# A nanobody against the charged helices of a DUF433 protein

An arginine stood out on the target, a DUF433 domain-containing protein. Projecting from a helix, it met both acidic and aromatic side chains from the starting nanobody's CDR3 loop. All structures and outcomes described here were computed, not measured.

Target sequence: MAIQTSGVAETLLDEPHVEGRRISVLQLRDRVEEIGDTPPATAADYDLDLAAVYQALAYHHTHPEKMAAVREARQTQTDARREEIDANRPDGVTPP

Starting nanobody: EVQLVESGGGLVQPGGSLRLSCAASGFTLNDDFAIGWVRRAPGKGEELVARIALDNGPTYYADSVKGRFTISADISKNTAYLQMNSLRVEDTAVYYCARGDEDYYLPEEFDIWGQGTLVTVSS

Computed backbone of the complex, before any changes:
Amino acid sequence: MAIQTSGVAETLLDEPHVEGRRISVLQLRDRVEEIGDTPPATAADYDLDLAAVYQALAYHHTHPEKMAAVREARQTQTDARREEIDANRPDGVTPP
Amino acid sequence: EVQLVESGGGLVQPGGSLRLSCAASGFTLNDDFAIGWVRRAPGKGEELVARIALDNGPTYYADSVKGRFTISADISKNTAYLQMNSLRVEDTAVYYCARGDEDYYLPEEFDIWGQGTLVTVSS
Repeated sequence: MAIQTSGVAETLLDEPHVEGRRISVLQLRDRVEEIGDTPPATAADYDLDLAAVYQALAYHHTHPEKMAAVREARQTQTDARREEIDANRPDGVTPP
Repeated sequence: EVQLVESGGGLVQPGGSLRLSCAASGFTLNDDFAIGWVRRAPGKGEELVARIALDNGPTYYADSVKGRFTISADISKNTAYLQMNSLRVEDTAVYYCARGDEDYYLPEEFDIWGQGTLVTVSS
């Protein structure tokens, strides 16, 4: 089936991930394409079949609007957390 | 107050060693988070040097430091560490520790940053 051949689900995380594992498509894509590890080294580190890594990479490249929305949601959450941390600082007191 | 505080930087000769510490306060290091060490050398961008997920992710090292640097975490002390061995002049940089969700790798996605600790490798 076309969906099963992708090896990607959204059942264990709020974003696309490897079927049956809590390993997001974005973390695999970033490890390979942003940081520059090879797909085989990435697969070995995560204890994944090499095919699962390639399926995640393919998913990322075939679903660019979905993946961009996930990246944007991450940034929105990060920005909100940074603001919340600043807002909870006690007035007039800054620990050394 | 939620913060990360780095320590352990300094001046060292090539071939020497340093151990950096990243103490967390105001939150508990746990399995929801990853800690990364990011370095910035003069005139260069940010480089993720090492990253540890505290429960179930693989440890990551940049190729430039593999075999020389070791990241670790001691949850009971709420502290992460970067052991840097066989230091080279090109390792000279300000080293920051940062927190992100357990699957985040990119520095722009990390939400808590330390102030940085300077490591200078020169004779």

With each chain numbered sequentially, rather than by an antibody scheme, that arginine was Arg74. Each step made one swap in the reference, the best design up to that point.

## CDR3 along the arginine-rich helix

The first step, D101L, replaced a binder aspartate that formed a salt bridge with target Arg81. The prediction flagged little change in affinity. Leucine only grazed Arg81, and binder Glu102 lost its bridge to target Arg22, suggesting that neither pairing was essential here. Asp101 stayed.

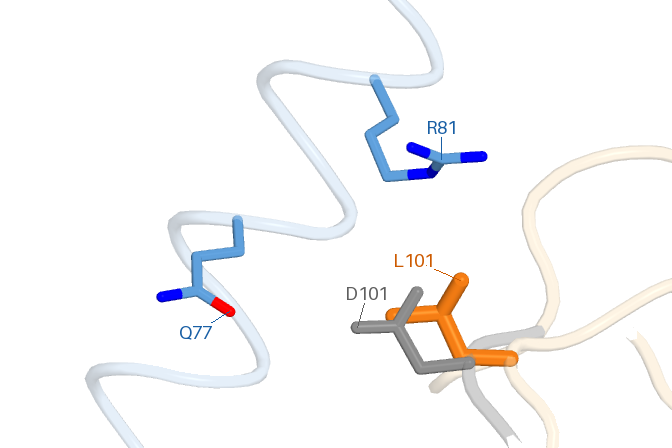
D101L beside target Gln77 and Arg81, with the old side chain gray, the new one orange and target residues blue. Dashes in these pictures mark polar contacts in a single prediction; the discussion ignores those that don't recur across predictions.

D103G removed a side chain that bridged to target Arg74, hydrogen-bonded to Ser24 and rested against Gln27, close to the like-charged Glu15. The variant was predicted to preserve affinity. Glycine merely brushed Gln27 and Arg74, and the binder's Glu102 bridge disappeared again. Relief from repulsion may have offset the losses. The reference kept Asp103.

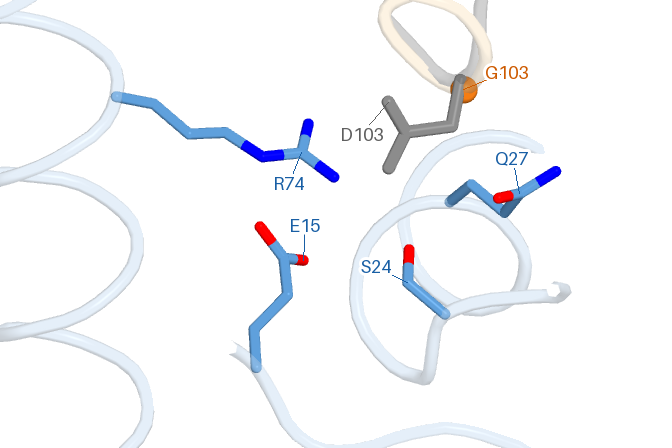
D103G with target Glu15, Ser24, Gln27 and Arg74.

Y104R exchanged a tyrosine that lay against target Arg74 and hydrogen-bonded to Gln77. For this swap, predicted binding was higher, and the variant became the reference. Arginine kept both interactions despite sharing Arg74's charge. Elsewhere, binder Arg99 no longer sat near target Arg81, which perhaps eased repulsion, although the links from binder Glu102 to target Arg22 and binder Asp103 to target Ser24 were lost.

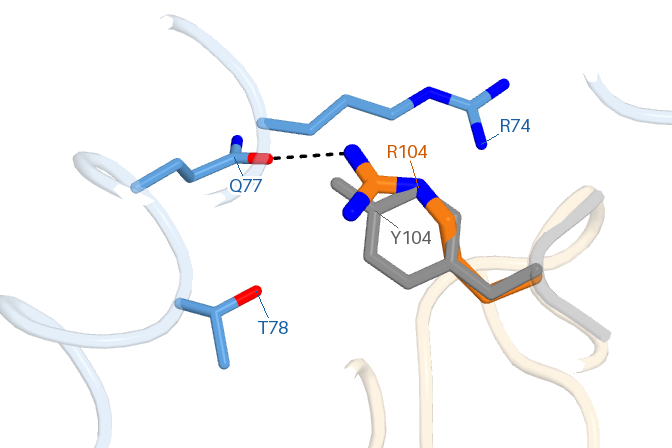
Y104R with target Arg74, Gln77 and Thr78.

## CDR2 and the later stretch of CDR3

N56D altered a CDR2 asparagine with no consistent target contact. The computed call on binding was flat. Aspartate found no partner either, so its charge probably lay too far away to matter. Asn56 remained.

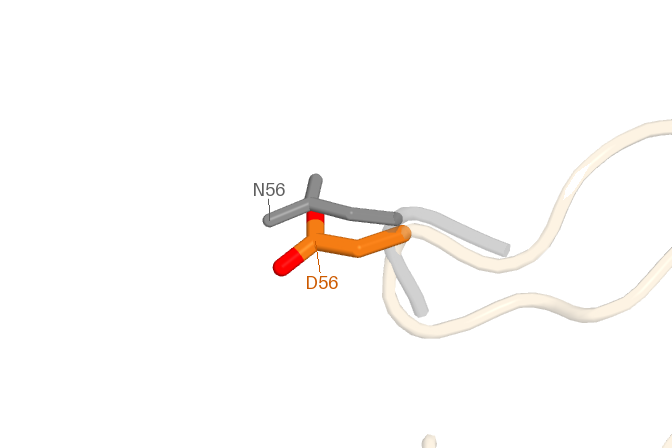
N56D, with no target residue near enough to draw.

L106R replaced a leucine nestled against target Asp30 and Glu34. Modelled binding was essentially unaffected, and leucine stayed. Arginine bridged to Glu34 and leaned on target Arg71, while a few contacts shifted elsewhere. Its proximity to the positive charges of target Arg29 and Arg71 may have cancelled any benefit.

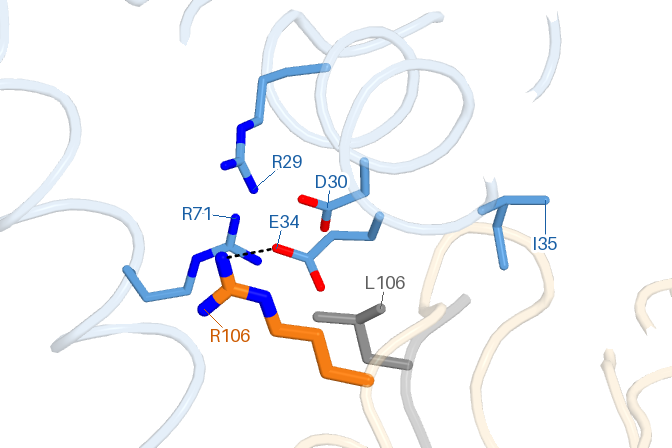
L106R among target Arg29, Asp30, Glu34, Ile35 and Arg71.

F110Y added a hydroxyl to a residue linked to target Arg82 by a backbone hydrogen bond. It was flagged as probably neutral for predicted affinity. Tyrosine kept the bond, consistent with an interaction that depended little on the ring. Phe110 was retained.

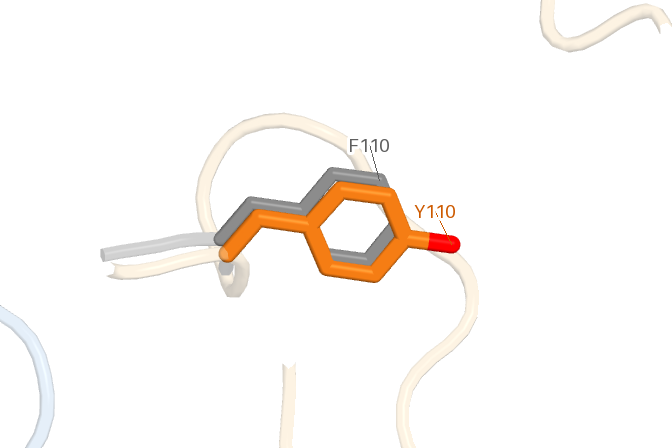
F110Y, with no target residue close enough to appear.

L106K put lysine in place of the leucine lying against target Asp30 and Glu34. This variant was predicted to lower affinity sharply and was dropped. It could not be placed reliably on the target, so no contacts explained the loss. Since arginine had been tolerated, positive charge alone was an unlikely cause.

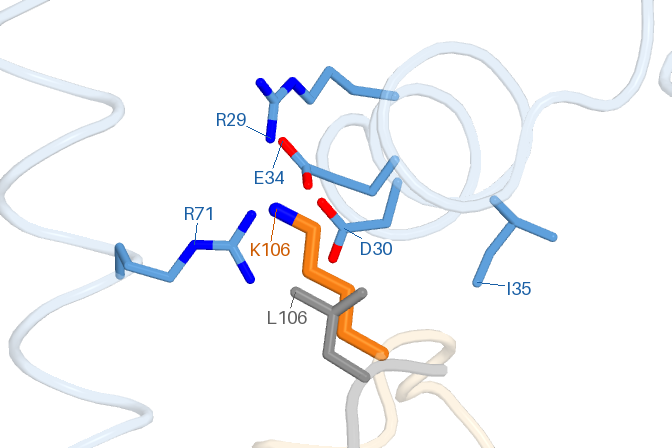
L106K laid onto the reference pose, near target Arg29, Asp30, Glu34, Ile35 and Arg71.

E108K reversed the charge of a glutamate that only skimmed target Thr78 and Arg82. For this swap, predicted binding was steady, leaving the reference unchanged. Lysine made similarly faint contact with those residues and Gln75, suggesting that the sign of the charge mattered little here.

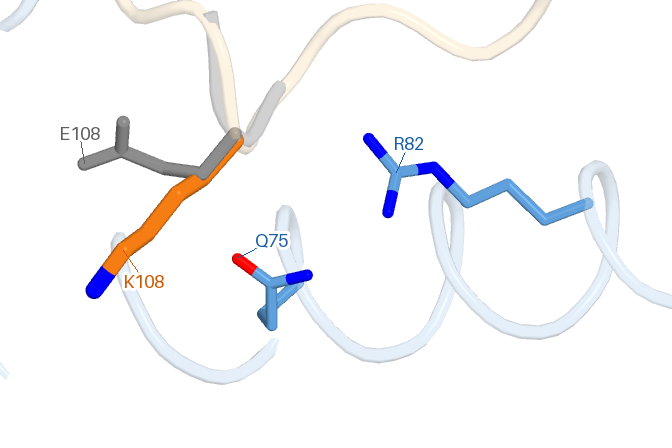
E108K near target Gln75 and Arg82.

E108S shortened the same loosely engaged glutamate. Here the computed call was that binding went up, and the variant became the reference. Ser108 made a backbone hydrogen bond with target Gln75. A small side chain may have helped the loop settle, but the bond was not a full explanation, since it had also appeared with L106R without a gain.

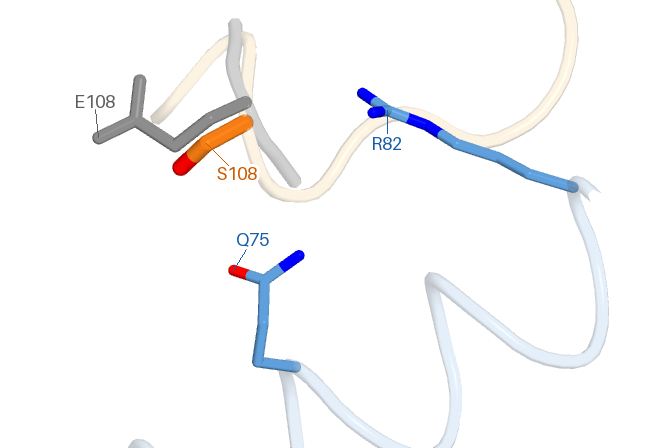
E108S near target Gln75 and Arg82.

S108Y placed a large ring where serine had its backbone bond to target Gln75. Modelled binding was greatly diminished, so Ser108 stayed. Tyrosine pressed against target Arg71 and Gln75, hydrogen-bonded to Arg71 and made a backbone bond with Arg82. However, binder Asp103 lost contact with target Gln27, as did binder Glu46 with target Pro96. The ring may have won its local contacts by disturbing the wider fit.

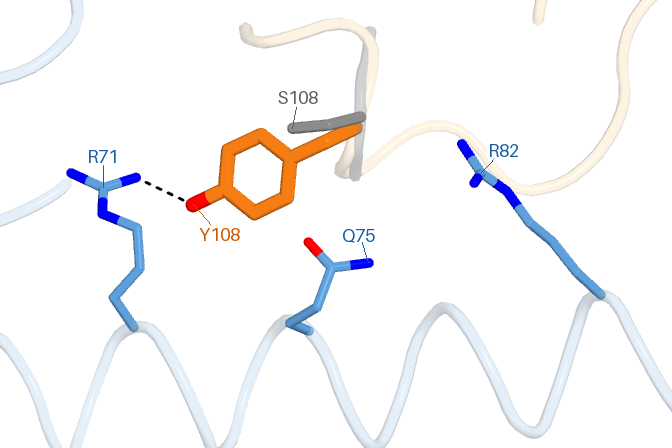
S108Y with target Arg71, Gln75 and Arg82.

## The middle of CDR3

D103G was tried again, now alongside Arg104 and Ser108. The aspartate still bridged to target Arg74 and touched Gln27, near Glu15. This time the prediction flagged an affinity loss, and Asp103 stayed. Glycine scarcely reached Gln27 or Arg74, and a new hydrogen bond from binder Arg104 to target Thr78 apparently did not compensate.

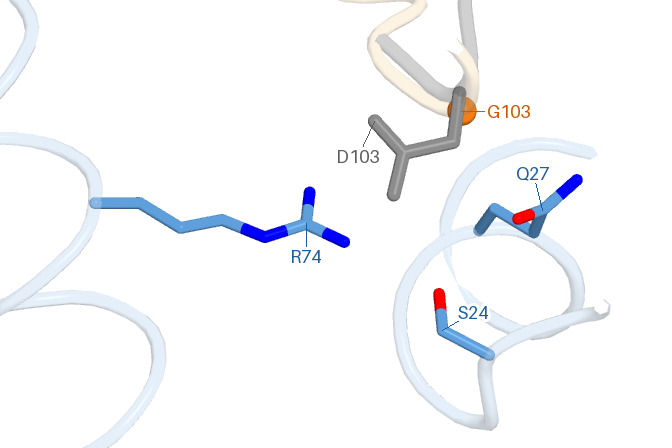
D103G with target Ser24, Gln27 and Arg74.

R104G stripped away the side chain that lay along target Arg74 and hydrogen-bonded to Gln77. The variant was predicted to be strongly affinity-lowering and was set aside. No dependable bound arrangement emerged. Lost contacts and a floppier loop were both plausible causes, but neither could be checked.

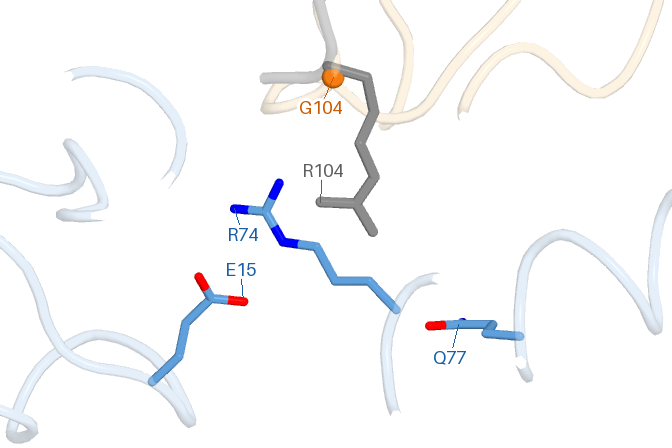
R104G with target Glu15, Arg74 and Gln77.

R104E gave a negative charge to that same partner of target Arg74 and Gln77. For this swap, predicted binding was much lower, and Arg104 remained. Glutamate formed no bridge with Arg74, only brushing it and Thr78. Binder Glu109 gained a backbone bond to Thr78, while binder Tyr105 left target Ile35. Tyrosine and arginine could both lie along Arg74 and reach Gln77, so reach probably mattered more than opposite charge.

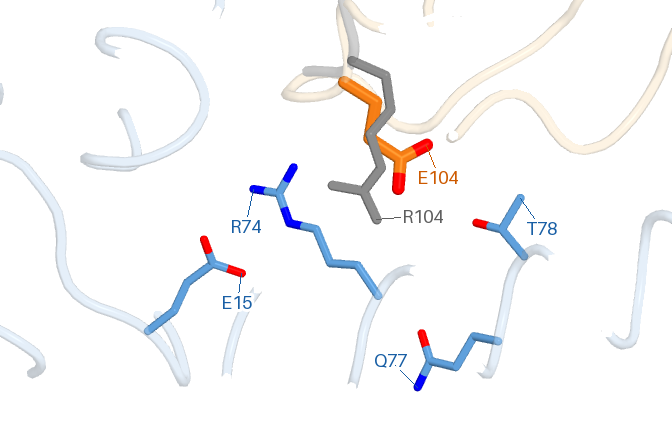
R104E with target Glu15, Arg74, Gln77 and Thr78.

Y105K replaced a tyrosine that sat against target Gln27, Arg31 and Ile35 and hydrogen-bonded to Arg31 and Tyr46. The computed call put binding far down, and Tyr105 was kept. The variant's position on the target was uncertain. Lysine presumably could not reproduce the ring's broad surface, and it would have brought positive charge toward Arg31.

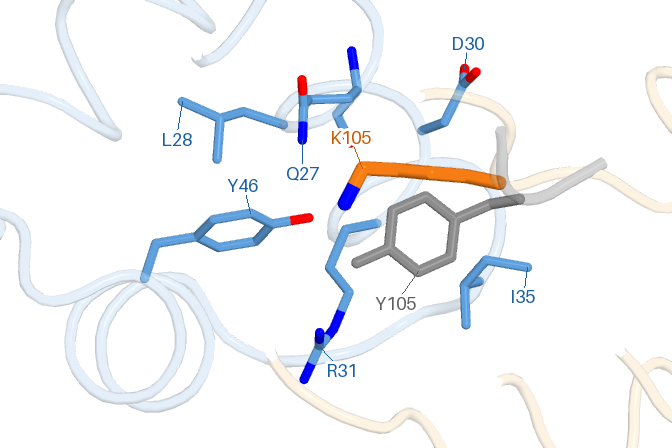
Y105K laid onto the reference pose, among target Gln27, Leu28, Asp30, Arg31, Ile35 and Tyr46.

## The flanks of the interface

D111W removed an aspartate that rested on target Arg81 and formed a salt bridge with it. Modelled binding was diminished, and the swap was not kept. Tryptophan lay against target Arg81 and Arg82, but the added surface seemed a poor trade for the charge pair.

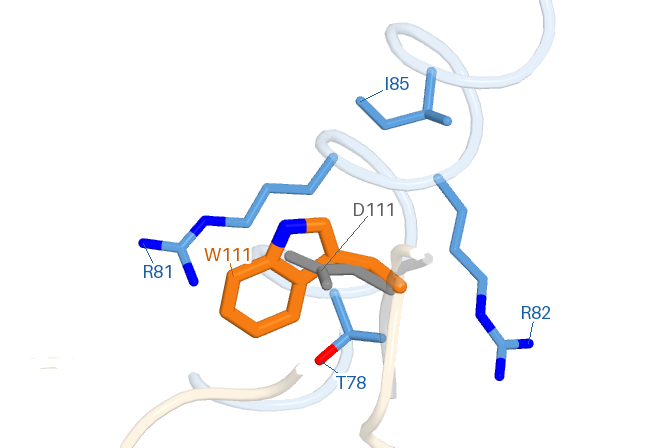
D111W with target Thr78, Arg81, Arg82 and Ile85.

P58V changed a CDR2 proline that touched target Asp45 and Tyr46. The prediction flagged a large affinity gain, making this the new reference. Valine kept only the Tyr46 contact, and binder Tyr105 drew away from target Ile35, but binder Thr59 gained a backbone hydrogen bond with target Arg31. Removing proline's constraint may have let the neighbouring backbone turn toward that partner.

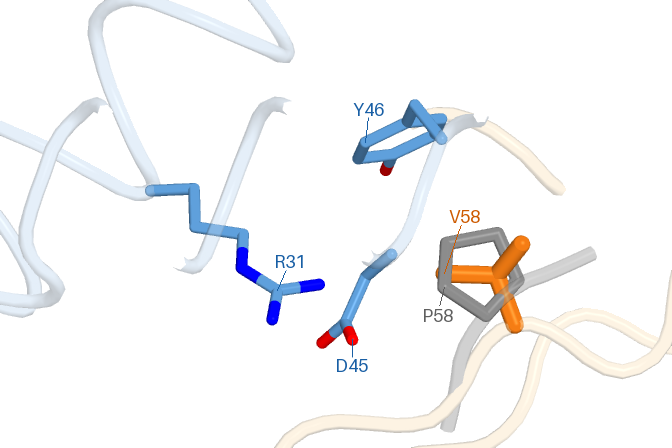
P58V with target Arg31, Asp45 and Tyr46.

## CDR3 around target Gln27

D103G returned in the reference carrying Val58, where the aspartate still paired with target Arg74 and met Gln27, near Glu15. The variant was predicted to lower affinity greatly and was discarded. Glycine again made only glancing contact, and binder Arg99 approached the like-charged target Arg81. New contacts from binder Tyr105 and Pro107 did not rescue it. The same swap had gone from neutral to harmful to very harmful, perhaps because the evolving pose relied increasingly on Asp103.

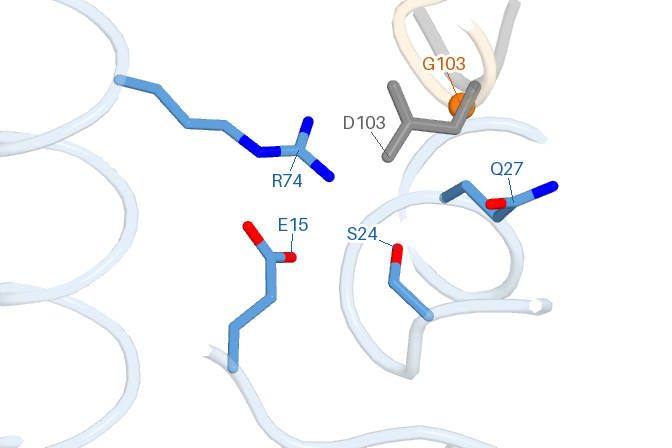
D103G among target Glu15, Ser24, Gln27 and Arg74.

Y105H shrank the ring that lay against target Gln27 and Arg31 and hydrogen-bonded to Arg31 and Tyr46. For this swap, predicted binding was far lower, so tyrosine stayed. Histidine kept most of those contacts and touched Ile35, but lost the hydrogen bond to Arg31. Binder Arg51 also came near Arg31, and binder Lys66 lost its bridge to target Asp37. These changes probably outweighed new backbone bonds at binder Pro107 and Ser108.

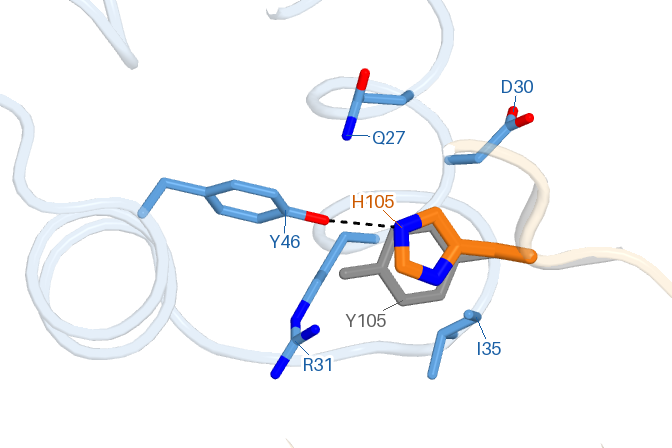
Y105H with target Gln27, Asp30, Arg31, Ile35 and Tyr46.

## The whole interface

The best design combined P58V, Y104R and E108S. It was predicted to bind far better than the starting nanobody, with a confidently modelled interface.

Final nanobody: EVQLVESGGGLVQPGGSLRLSCAASGFTLNDDFAIGWVRRAPGKGEELVARIALDNGVTYYADSVKGRFTISADISKNTAYLQMNSLRVEDTAVYYCARGDEDRYLPSEFDIWGQGTLVTVSS

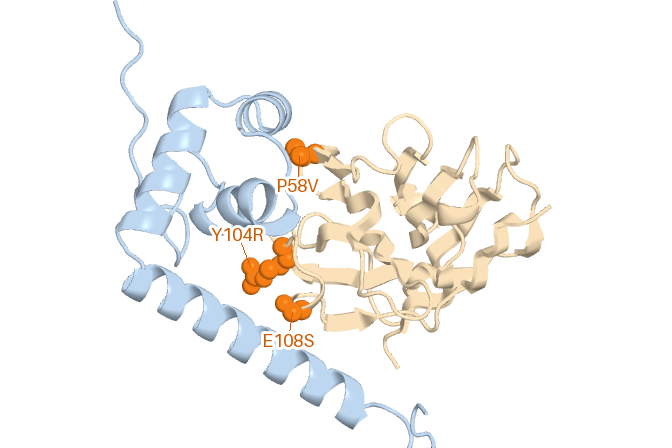
The final complex, with the target pale blue, the binder pale orange and side chains that differ from the start as orange spheres.

The predictions favored acidic binder residues facing the target's arginine-rich helix, particularly Asp103 at Arg74 and Asp111 at Arg81. Binder Glu109 bridged to Arg71 and Arg74 but was never varied, while Asp101 was replaceable in the starting design. Position 104 was the exception to simple charge matching: it favored a long side chain able to lie along target Arg74 and bond to Gln77, with arginine the best of those tried.

Around target Arg31 and Tyr46, the predictions favored tyrosine at binder position 105, supplying both a ring and hydrogen bonds, and valine over proline at 58. Small serine suited position 108, although its bond to Gln75 did not persist in the final model, and nothing tried at 106 surpassed leucine. The choices to avoid were glycine at 103, glycine or glutamate at 104, lysine or histidine at 105, lysine at 106, tyrosine at 108 and tryptophan at 111.